Client: An alanine on a helix of my target, a DUF167 domain-containing protein from the Patescibacteria group, offers its backbone to a nanobody tyrosine. What surrounds that contact?

Target: MDVRVHVKAGARREIFRKVREDLFEISVREEAERNEANARVIELLAAYAGVPQKSVRIITGARSPKKRLRIVQ

Starting nanobody: QVQLVESGGGLVQAGGSLRLSCAASGSIKSLISWGWYRQAPGKQRELVAAIFKSGLILYADSVKGRFTLSRDNAKNTVYLQMNSLKPEDTAVYYCNVASKGAYWGQGTQVTVSS

A model of the two together, with the target as the first chain:
């Protein structure tokens, strides 16, 4: 399953909002270094989907606030 | 190693309430999330509610406003208060801790009769 995520890094609080089945808005506290924010986004999506973190991969947009991820269930 | 002990499941009439408890034995190191998933026969397991290390709580859309997740750190326990239960809430409810690994309870049956 592929999903789109709009990410705000360096936020004061975490937000996880499902806009629709394949679109999420996520704010993370991790700093602007995209690898740290990306790792947290993967953690949140994996927990949401009930899968291991290795089952969640960024397909496109690793350096962009607008990302596409694949969740293998 | 963490062991999870679930309690509070059972049979209840529609409109009723149940409170699930999940107590963890041992210390949870590097907690990512702690919460509840459910699986009805013939359906995929789905998130019900989970609390993250940050304090963020996620709920499934189908349970928002009816279910409340809370955590008691002193008792190393999470609770799921389920109000206004519906027949579609019938499922096996699993406690889950995500950390470096994943720990799952054995499941507790919740049955809501019409």
């Amino acid at each position: 399953m592929d999903v789109r995520v709009h990410v705000k890094a360096g936020a004061r609080r975490e937000i996880f909002r499902k806009v629709r089945e394949d679109l999420f808005e996520i704010s993370v506290r991790e700093e602007a270094e995209r690898n740290e924010a990306n790792a947290r986004v993967i953690e949140l999506l994996a927990a949401y989907a009930g899968v291991p973190q290795k089952s969640v991969r960024i397909i496109t947009g690793a350096r962009s606030p607008k990302k596409r991820l694949r969740i293998v269930q | 190693q963490v062991q999870l002990v679930e309690s509070g499941g059972g049979l209840v009439q529609a409109g009723g309430s149940l409170r699930l408890s999940c107590a963890a034995s041992g210390s949870i190191k590097s907690l990512i999330s702690w919460g509840w998933y459910r699986q009805a026969p013939g359906k995929q397991r789905e998130l019900v509610a989970a609390i993250f290390k940050s304090g963020l709580i996620l709920y499934a859309d189908s349970v928002k406003g009816r279910f409340t997740l809370s955590r008691d750190n002193a008792k190393n326990t999470v609770y799921l208060q389920m109000n206004s239960l519906k027949p579609e809430d019938t499922a096996v409810y699993y406690c889950n801790v995500a950390s470096k690994g994943a720990y799952w309870g054995q499941g507790t049956q919740v049955t809501v009769s019409s």

Consultant: Numbering each chain sequentially, that is target A47, hydrogen-bonded to binder Y37. The binder's framework residues Y37 and L47 rest against target G50 and Y48, CDR1 meets E43, and CDR2 covers E14, F16, L44 and A47. All structures and outcomes here come from computation, without experimental testing. Each variant is compared with the template, the best design so far.

Client: What do L56I and L58Q in CDR2 do?

Consultant: They bring a large predicted loss. The leucines contact target E14 and F16, respectively, and the variant cannot be placed reliably. Polar glutamine may suit the aromatic F16 poorly, but either mutation could be responsible.

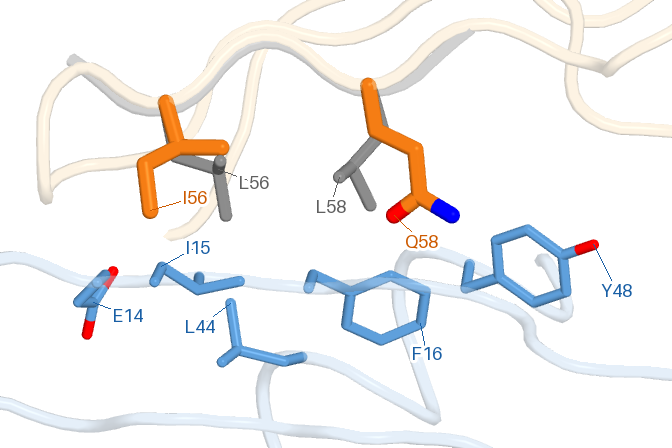
L56I and L58Q are overlaid on the template's pose, with old side chains gray, new ones orange, and target E14, I15, F16, L44 and Y48 blue. Only one of the repeated predictions is pictured each time, with dashes for its possible hydrogen bonds; the text follows the consensus of the predictions, so the two can differ.

Client: And I32F in CDR1?

Consultant: Predicted affinity decreases. Isoleucine lies against target E43, whereas phenylalanine leaves the binding arrangement uncertain. The ring may be too bulky there.

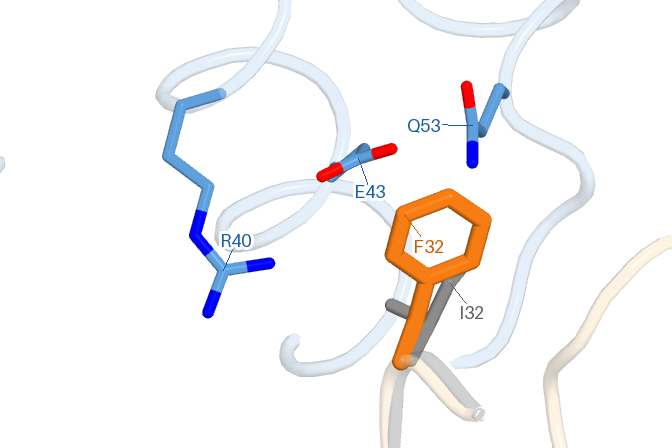
I32F is laid onto the template's pose near target R40, E43 and Q53.

Client: What about its neighbor, L31I?

Consultant: Predicted binding is essentially unchanged. Neither side chain keeps a steady hold on the target, which may explain why moving the branch matters little.

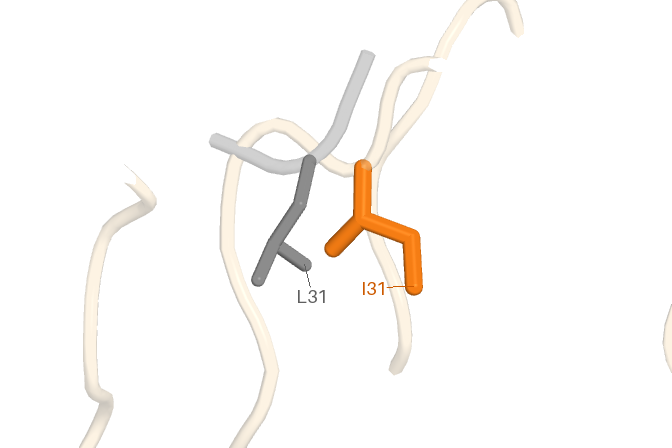
L31I is shown with no target residue close enough to draw.

Client: How do F52L and L56F fare in CDR2?

Consultant: A large predicted gain makes this the template. Binder L52 keeps the old ring's contacts with target L44 and A47, while F56 retains E14 and adds L44. The pose shifts: binder S54 switches its hydrogen bond from target E14 to R40, and binder I32 and S33 reach Q53 and A47. Relocating the aromatic bulk may fit this hydrophobic patch better, though neither mutation can be credited alone.

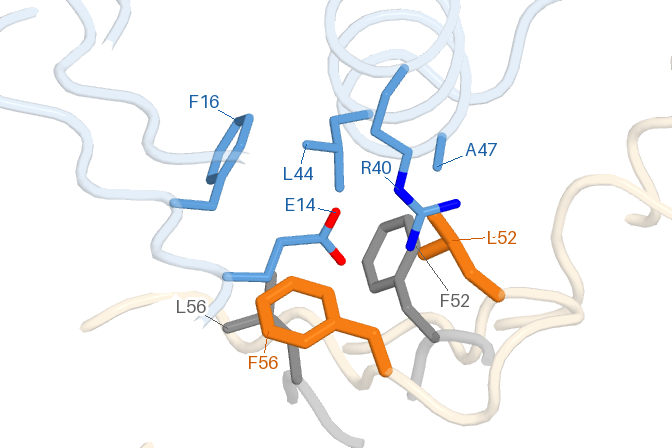
F52L and L56F appear with target E14, F16, R40, L44 and A47.

Client: What happens with A98L in CDR3?

Consultant: Predicted affinity increases, and L98 is carried forward. Alanine only grazes target V51, while leucine settles against G50 and V51. The added nonpolar packing apparently outweighs losing binder S33's contact with A47 and binder N96's packing and hydrogen bond at G50.

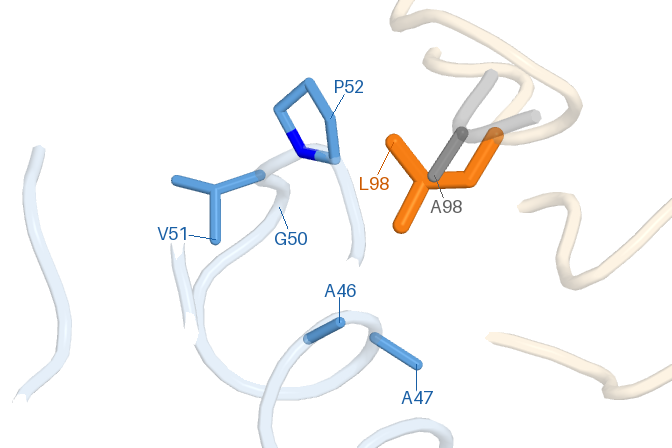
A98L is shown beside target A46, A47, G50, V51 and P52.

Client: And L58M with N96Y, spanning CDR2 and CDR3?

Consultant: Predicted binding is sharply reduced. Methionine keeps leucine's contacts with target F16, A47 and Y48 and adds L44. Tyrosine turns a glancing contact with target G50 into packing and a backbone hydrogen bond. However, binder L98 trades G50 for P52, and binder I32 and A102 lose Q53 and P52, so the local additions may disturb the wider fit.

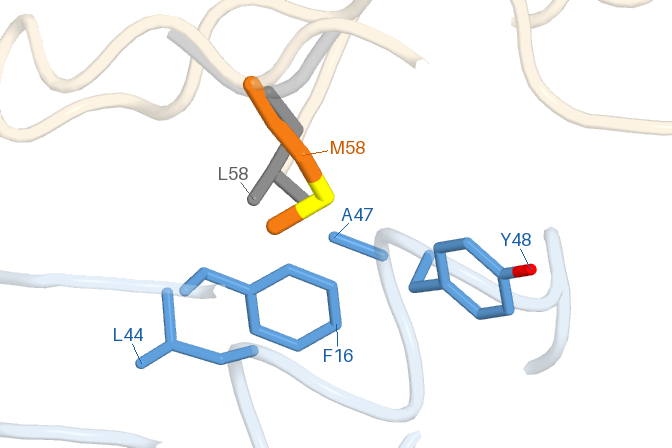
L58M appears with target F16, L44, A47 and Y48.

Client: What about L52I and L58K in CDR2?

Consultant: Predicted affinity decreases steeply. The leucines together cover target F16, L44, A47 and Y48, and no dependable pose emerges without them. Burying charged lysine there could be costly, as could isoleucine's branching near the backbone.

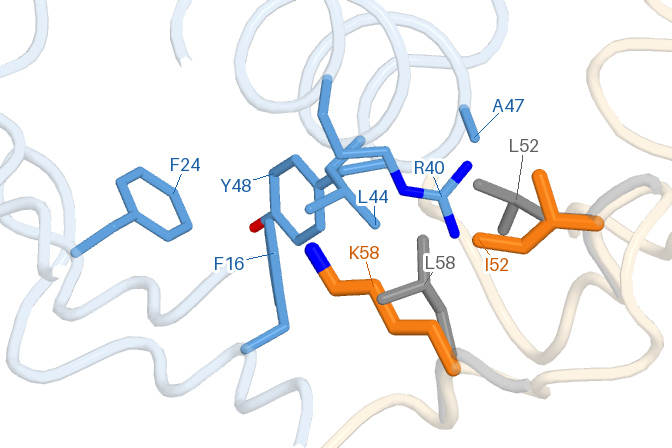
L52I and L58K are overlaid on the template's pose near target F16, L44, A47 and Y48.

Client: Does W34M in CDR1 change anything?

Consultant: Predicted binding is improved, and M34 joins the template. Neither residue contacts the target consistently, but binder L98 now reaches target A46. The effect may be indirect, through the nanobody's own packing; the contacts do not settle it.

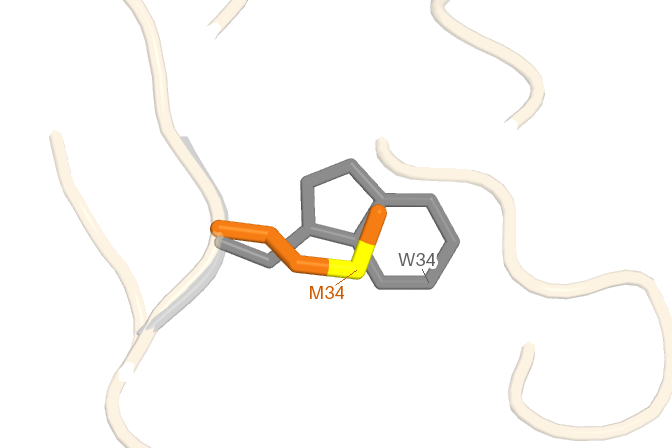
W34M is shown without any target residue in drawing range.

Client: And L98V in CDR3?

Consultant: Predicted affinity stays about level, so the template keeps leucine. Valine holds target G50 and V51 but gives up A46. New contacts may compensate: binder S33 meets A47, A102 meets V51, and N96 hydrogen-bonds to the G50 backbone.

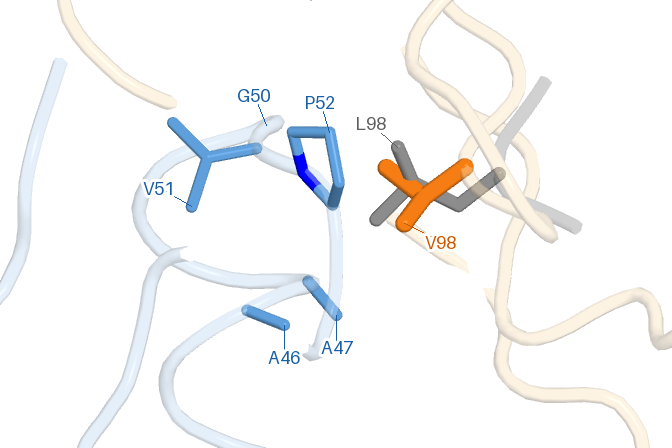
L98V appears beside target A46, A47, G50, V51 and P52.

Client: What does S33P do in CDR1?

Consultant: It causes a large predicted loss. Serine brushes target A47, while proline has no lasting contact. Binder I32, L52 and F56 lose target Q53, A47 and F16, respectively, although binder N96 gains a hydrogen bond to G50. Proline restricts the backbone and lacks an amide hydrogen, so it may distort the loop.

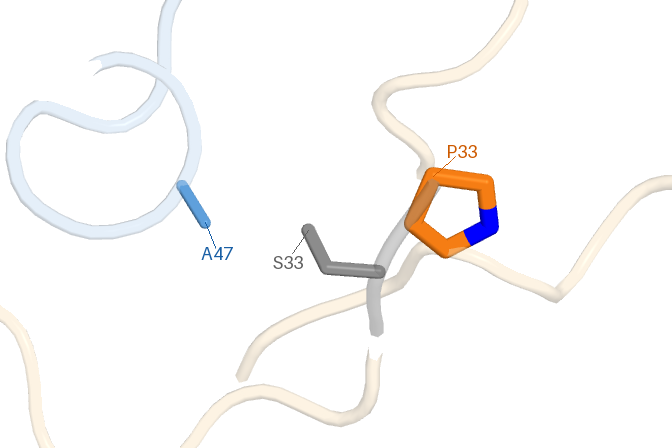
S33P is shown with target A47.

Client: How about L58F in CDR2 with N96Y in CDR3?

Consultant: Predicted binding is greatly reduced. In the template, L58 fits against target F16, A47 and Y48, and N96 skims G50. The variant has no trustworthy placement, so crowding by either ring is only a possibility.

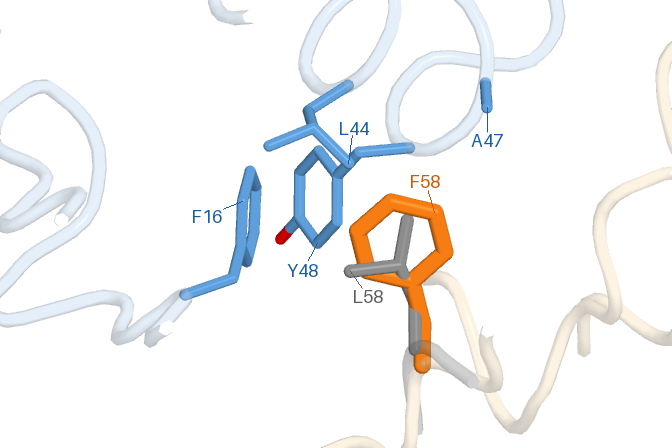
L58F is laid onto the template's pose near target F16, L44, A47 and Y48.

Client: And S33I in CDR1 with L98D in CDR3?

Consultant: The predicted loss is large. Isoleucine sits more firmly on target A47 than serine, but aspartate abandons leucine's contacts with A46, G50 and V51. Binder I32, L52 and A102 also lose Q53, A47 and P52. A carboxylate probably suits this nonpolar patch badly, though its effect is not isolated.

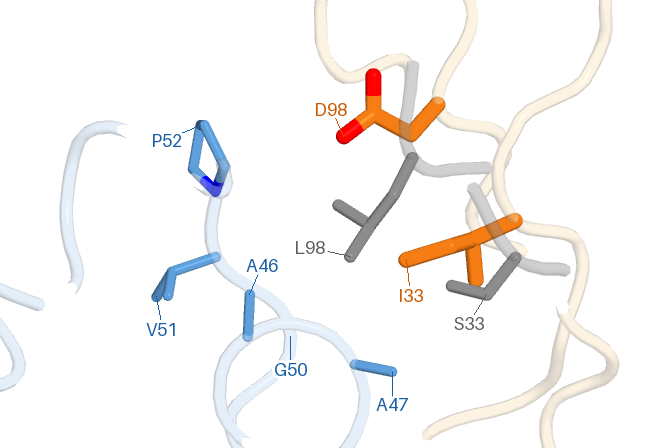
S33I and L98D appear with target A46, A47, G50, V51 and P52.

Client: What about L98W alone?

Consultant: Predicted affinity decreases sharply. Leucine's fit against target A46, G50 and V51 gives way to an uncertain pose. Since valine is tolerated, tryptophan probably exceeds the available space.

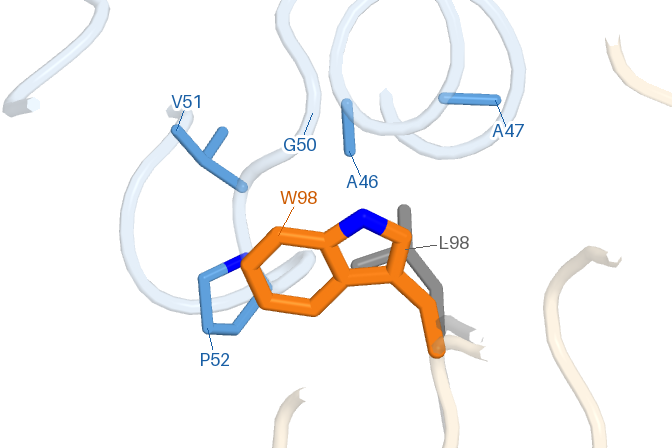
L98W is overlaid on the template's pose beside target A46, A47, G50, V51 and P52.

Client: How do L52F and L58M fare in CDR2?

Consultant: Together they give a predicted loss. The restored phenylalanine keeps target L44 and A47 but lacks the E43 contact that L52 makes in this template, and methionine exchanges A47 for L44. Binder L98 also loses A46, G50 and V51, suggesting that CDR2 changes can unseat CDR3.

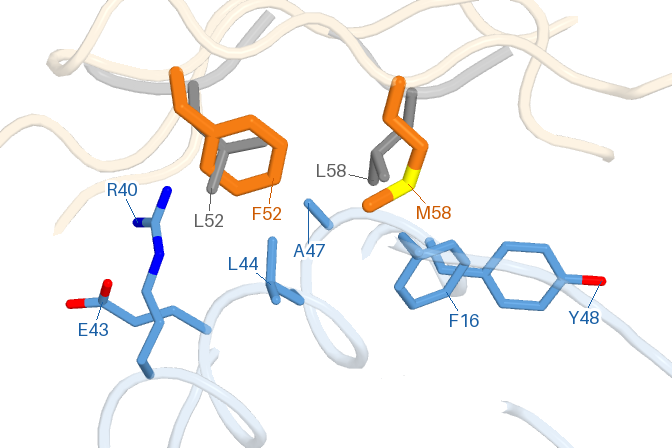
L52F and L58M appear with target F16, R40, E43, L44, A47 and Y48.

Client: And F56W in CDR2 with A102F in CDR3?

Consultant: Predicted binding is much reduced. Tryptophan adds target I15 to E14, F16 and L44, while F102 adds G50 and V51 to P52. Yet binder L52 loses L44 and A47, and S54 loses its hydrogen bond to R40. The larger side chains may gain their reach by displacing other interface residues.

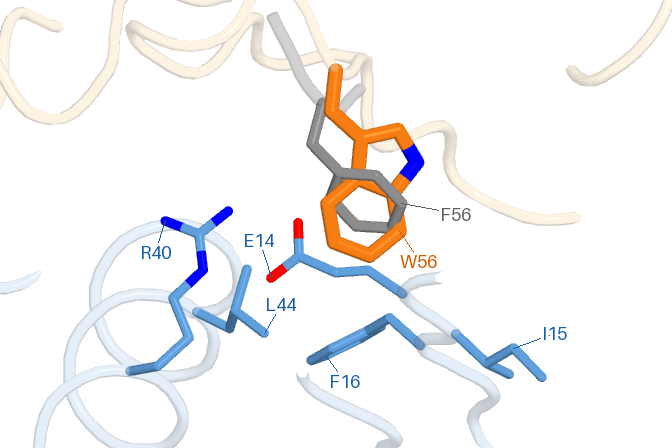
F56W is shown with target E14, I15, F16, R40 and L44.

Client: What does S33F do in CDR1?

Consultant: Predicted affinity decreases. Where serine only skims target A47, phenylalanine covers A46, A47 and G50. Binder L98 leaves A46, G50 and V51 for P52, so the two side chains seem to compete for one surface.

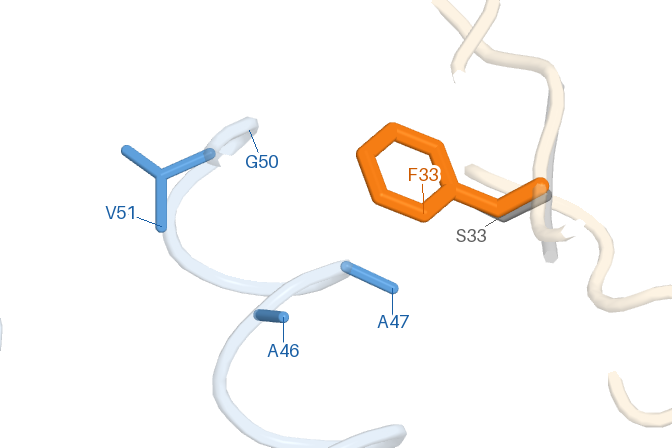
S33F appears beside target A46, A47, G50 and V51.

Client: What about L52N in CDR2 with L98S in CDR3?

Consultant: A large predicted loss results, with a different pose. Position 52 trades packing against target E43, L44 and A47 for a G50 contact and a hydrogen bond to the A47 backbone. Position 98 leaves A46, G50 and V51 to hydrogen-bond with target K18, E21 and Y48. These polar bonds apparently cannot replace the leucines' hydrophobic burial.

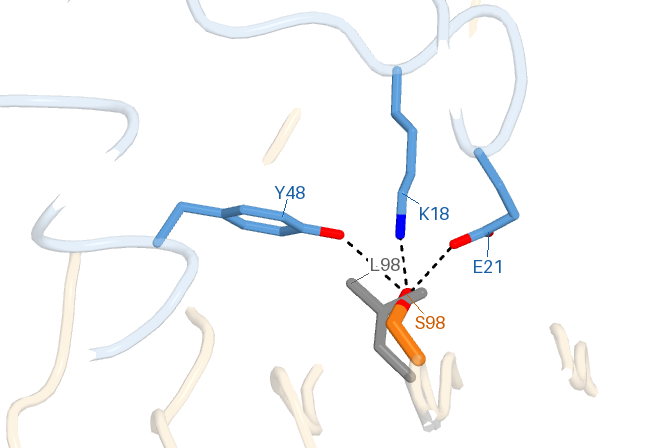
L98S is shown near target K18, E21 and Y48, with the template laid onto the new pose.

Client: And I32N in CDR1?

Consultant: Predicted binding is about the same, and the template stays. Asparagine only grazes target E43 and Q53, where isoleucine rests closely. Binder N96 gains a hydrogen bond to the G50 backbone, while L98 loses A46. Close packing by position 32 seems dispensable on this polar surface.

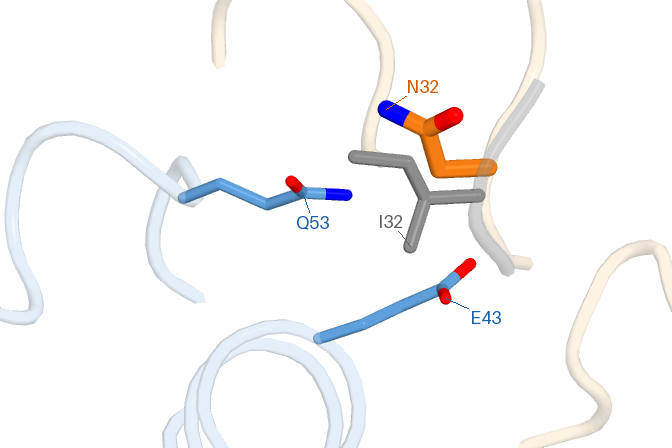
I32N appears with target E43 and Q53.

Client: Which design is best overall?

Consultant: The one carrying W34M, F52L, L56F and A98L, with a large predicted gain over the start and a confidently modelled interface.

Its sequence: QVQLVESGGGLVQAGGSLRLSCAASGSIKSLISMGWYRQAPGKQRELVAAILKSGFILYADSVKGRFTLSRDNAKNTVYLQMNSLKPEDTAVYYCNVLSKGAYWGQGTQVTVSS

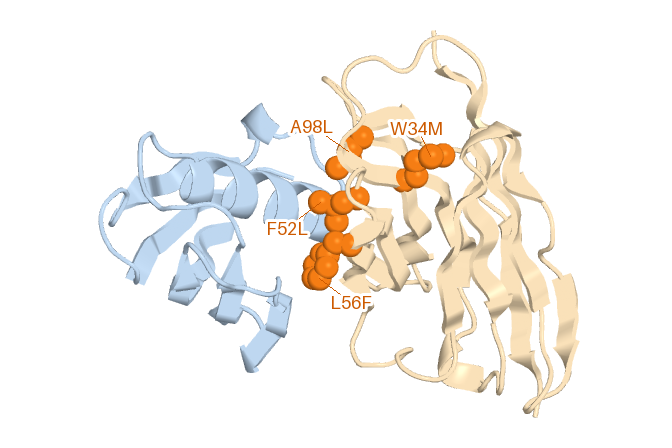
The final complex shows the target pale blue and the binder pale orange, with side chains changed from the start as orange spheres.

Client: So what does this target want from a binder?

Consultant: The predictions favor closely fitted hydrophobic side chains over target F16 and the stretch from L44 to V51. In CDR2, that means leucine at 52 paired with phenylalanine at 56, serine at 54 to hydrogen-bond with target R40, and leucine at 58. Every replacement of L58 fares worse, though always alongside another mutation.

In CDR3, they favor leucine or valine at 98 against target G50 and V51, with a small A102 beside P52. Framework Y37 bonds to the target's A47 backbone, while framework L47 and W104 cover Y48 and G50. CDR1 does best with serine at 33 and methionine at 34, and accepts isoleucine or asparagine at 32.

They argue against large rings at 32, 33 and 98, proline at 33 and, less certainly, polar or charged replacements at 52, 58 and 98. Extra contacts tend to bring no predicted benefit when they dislodge binder L52 or L98.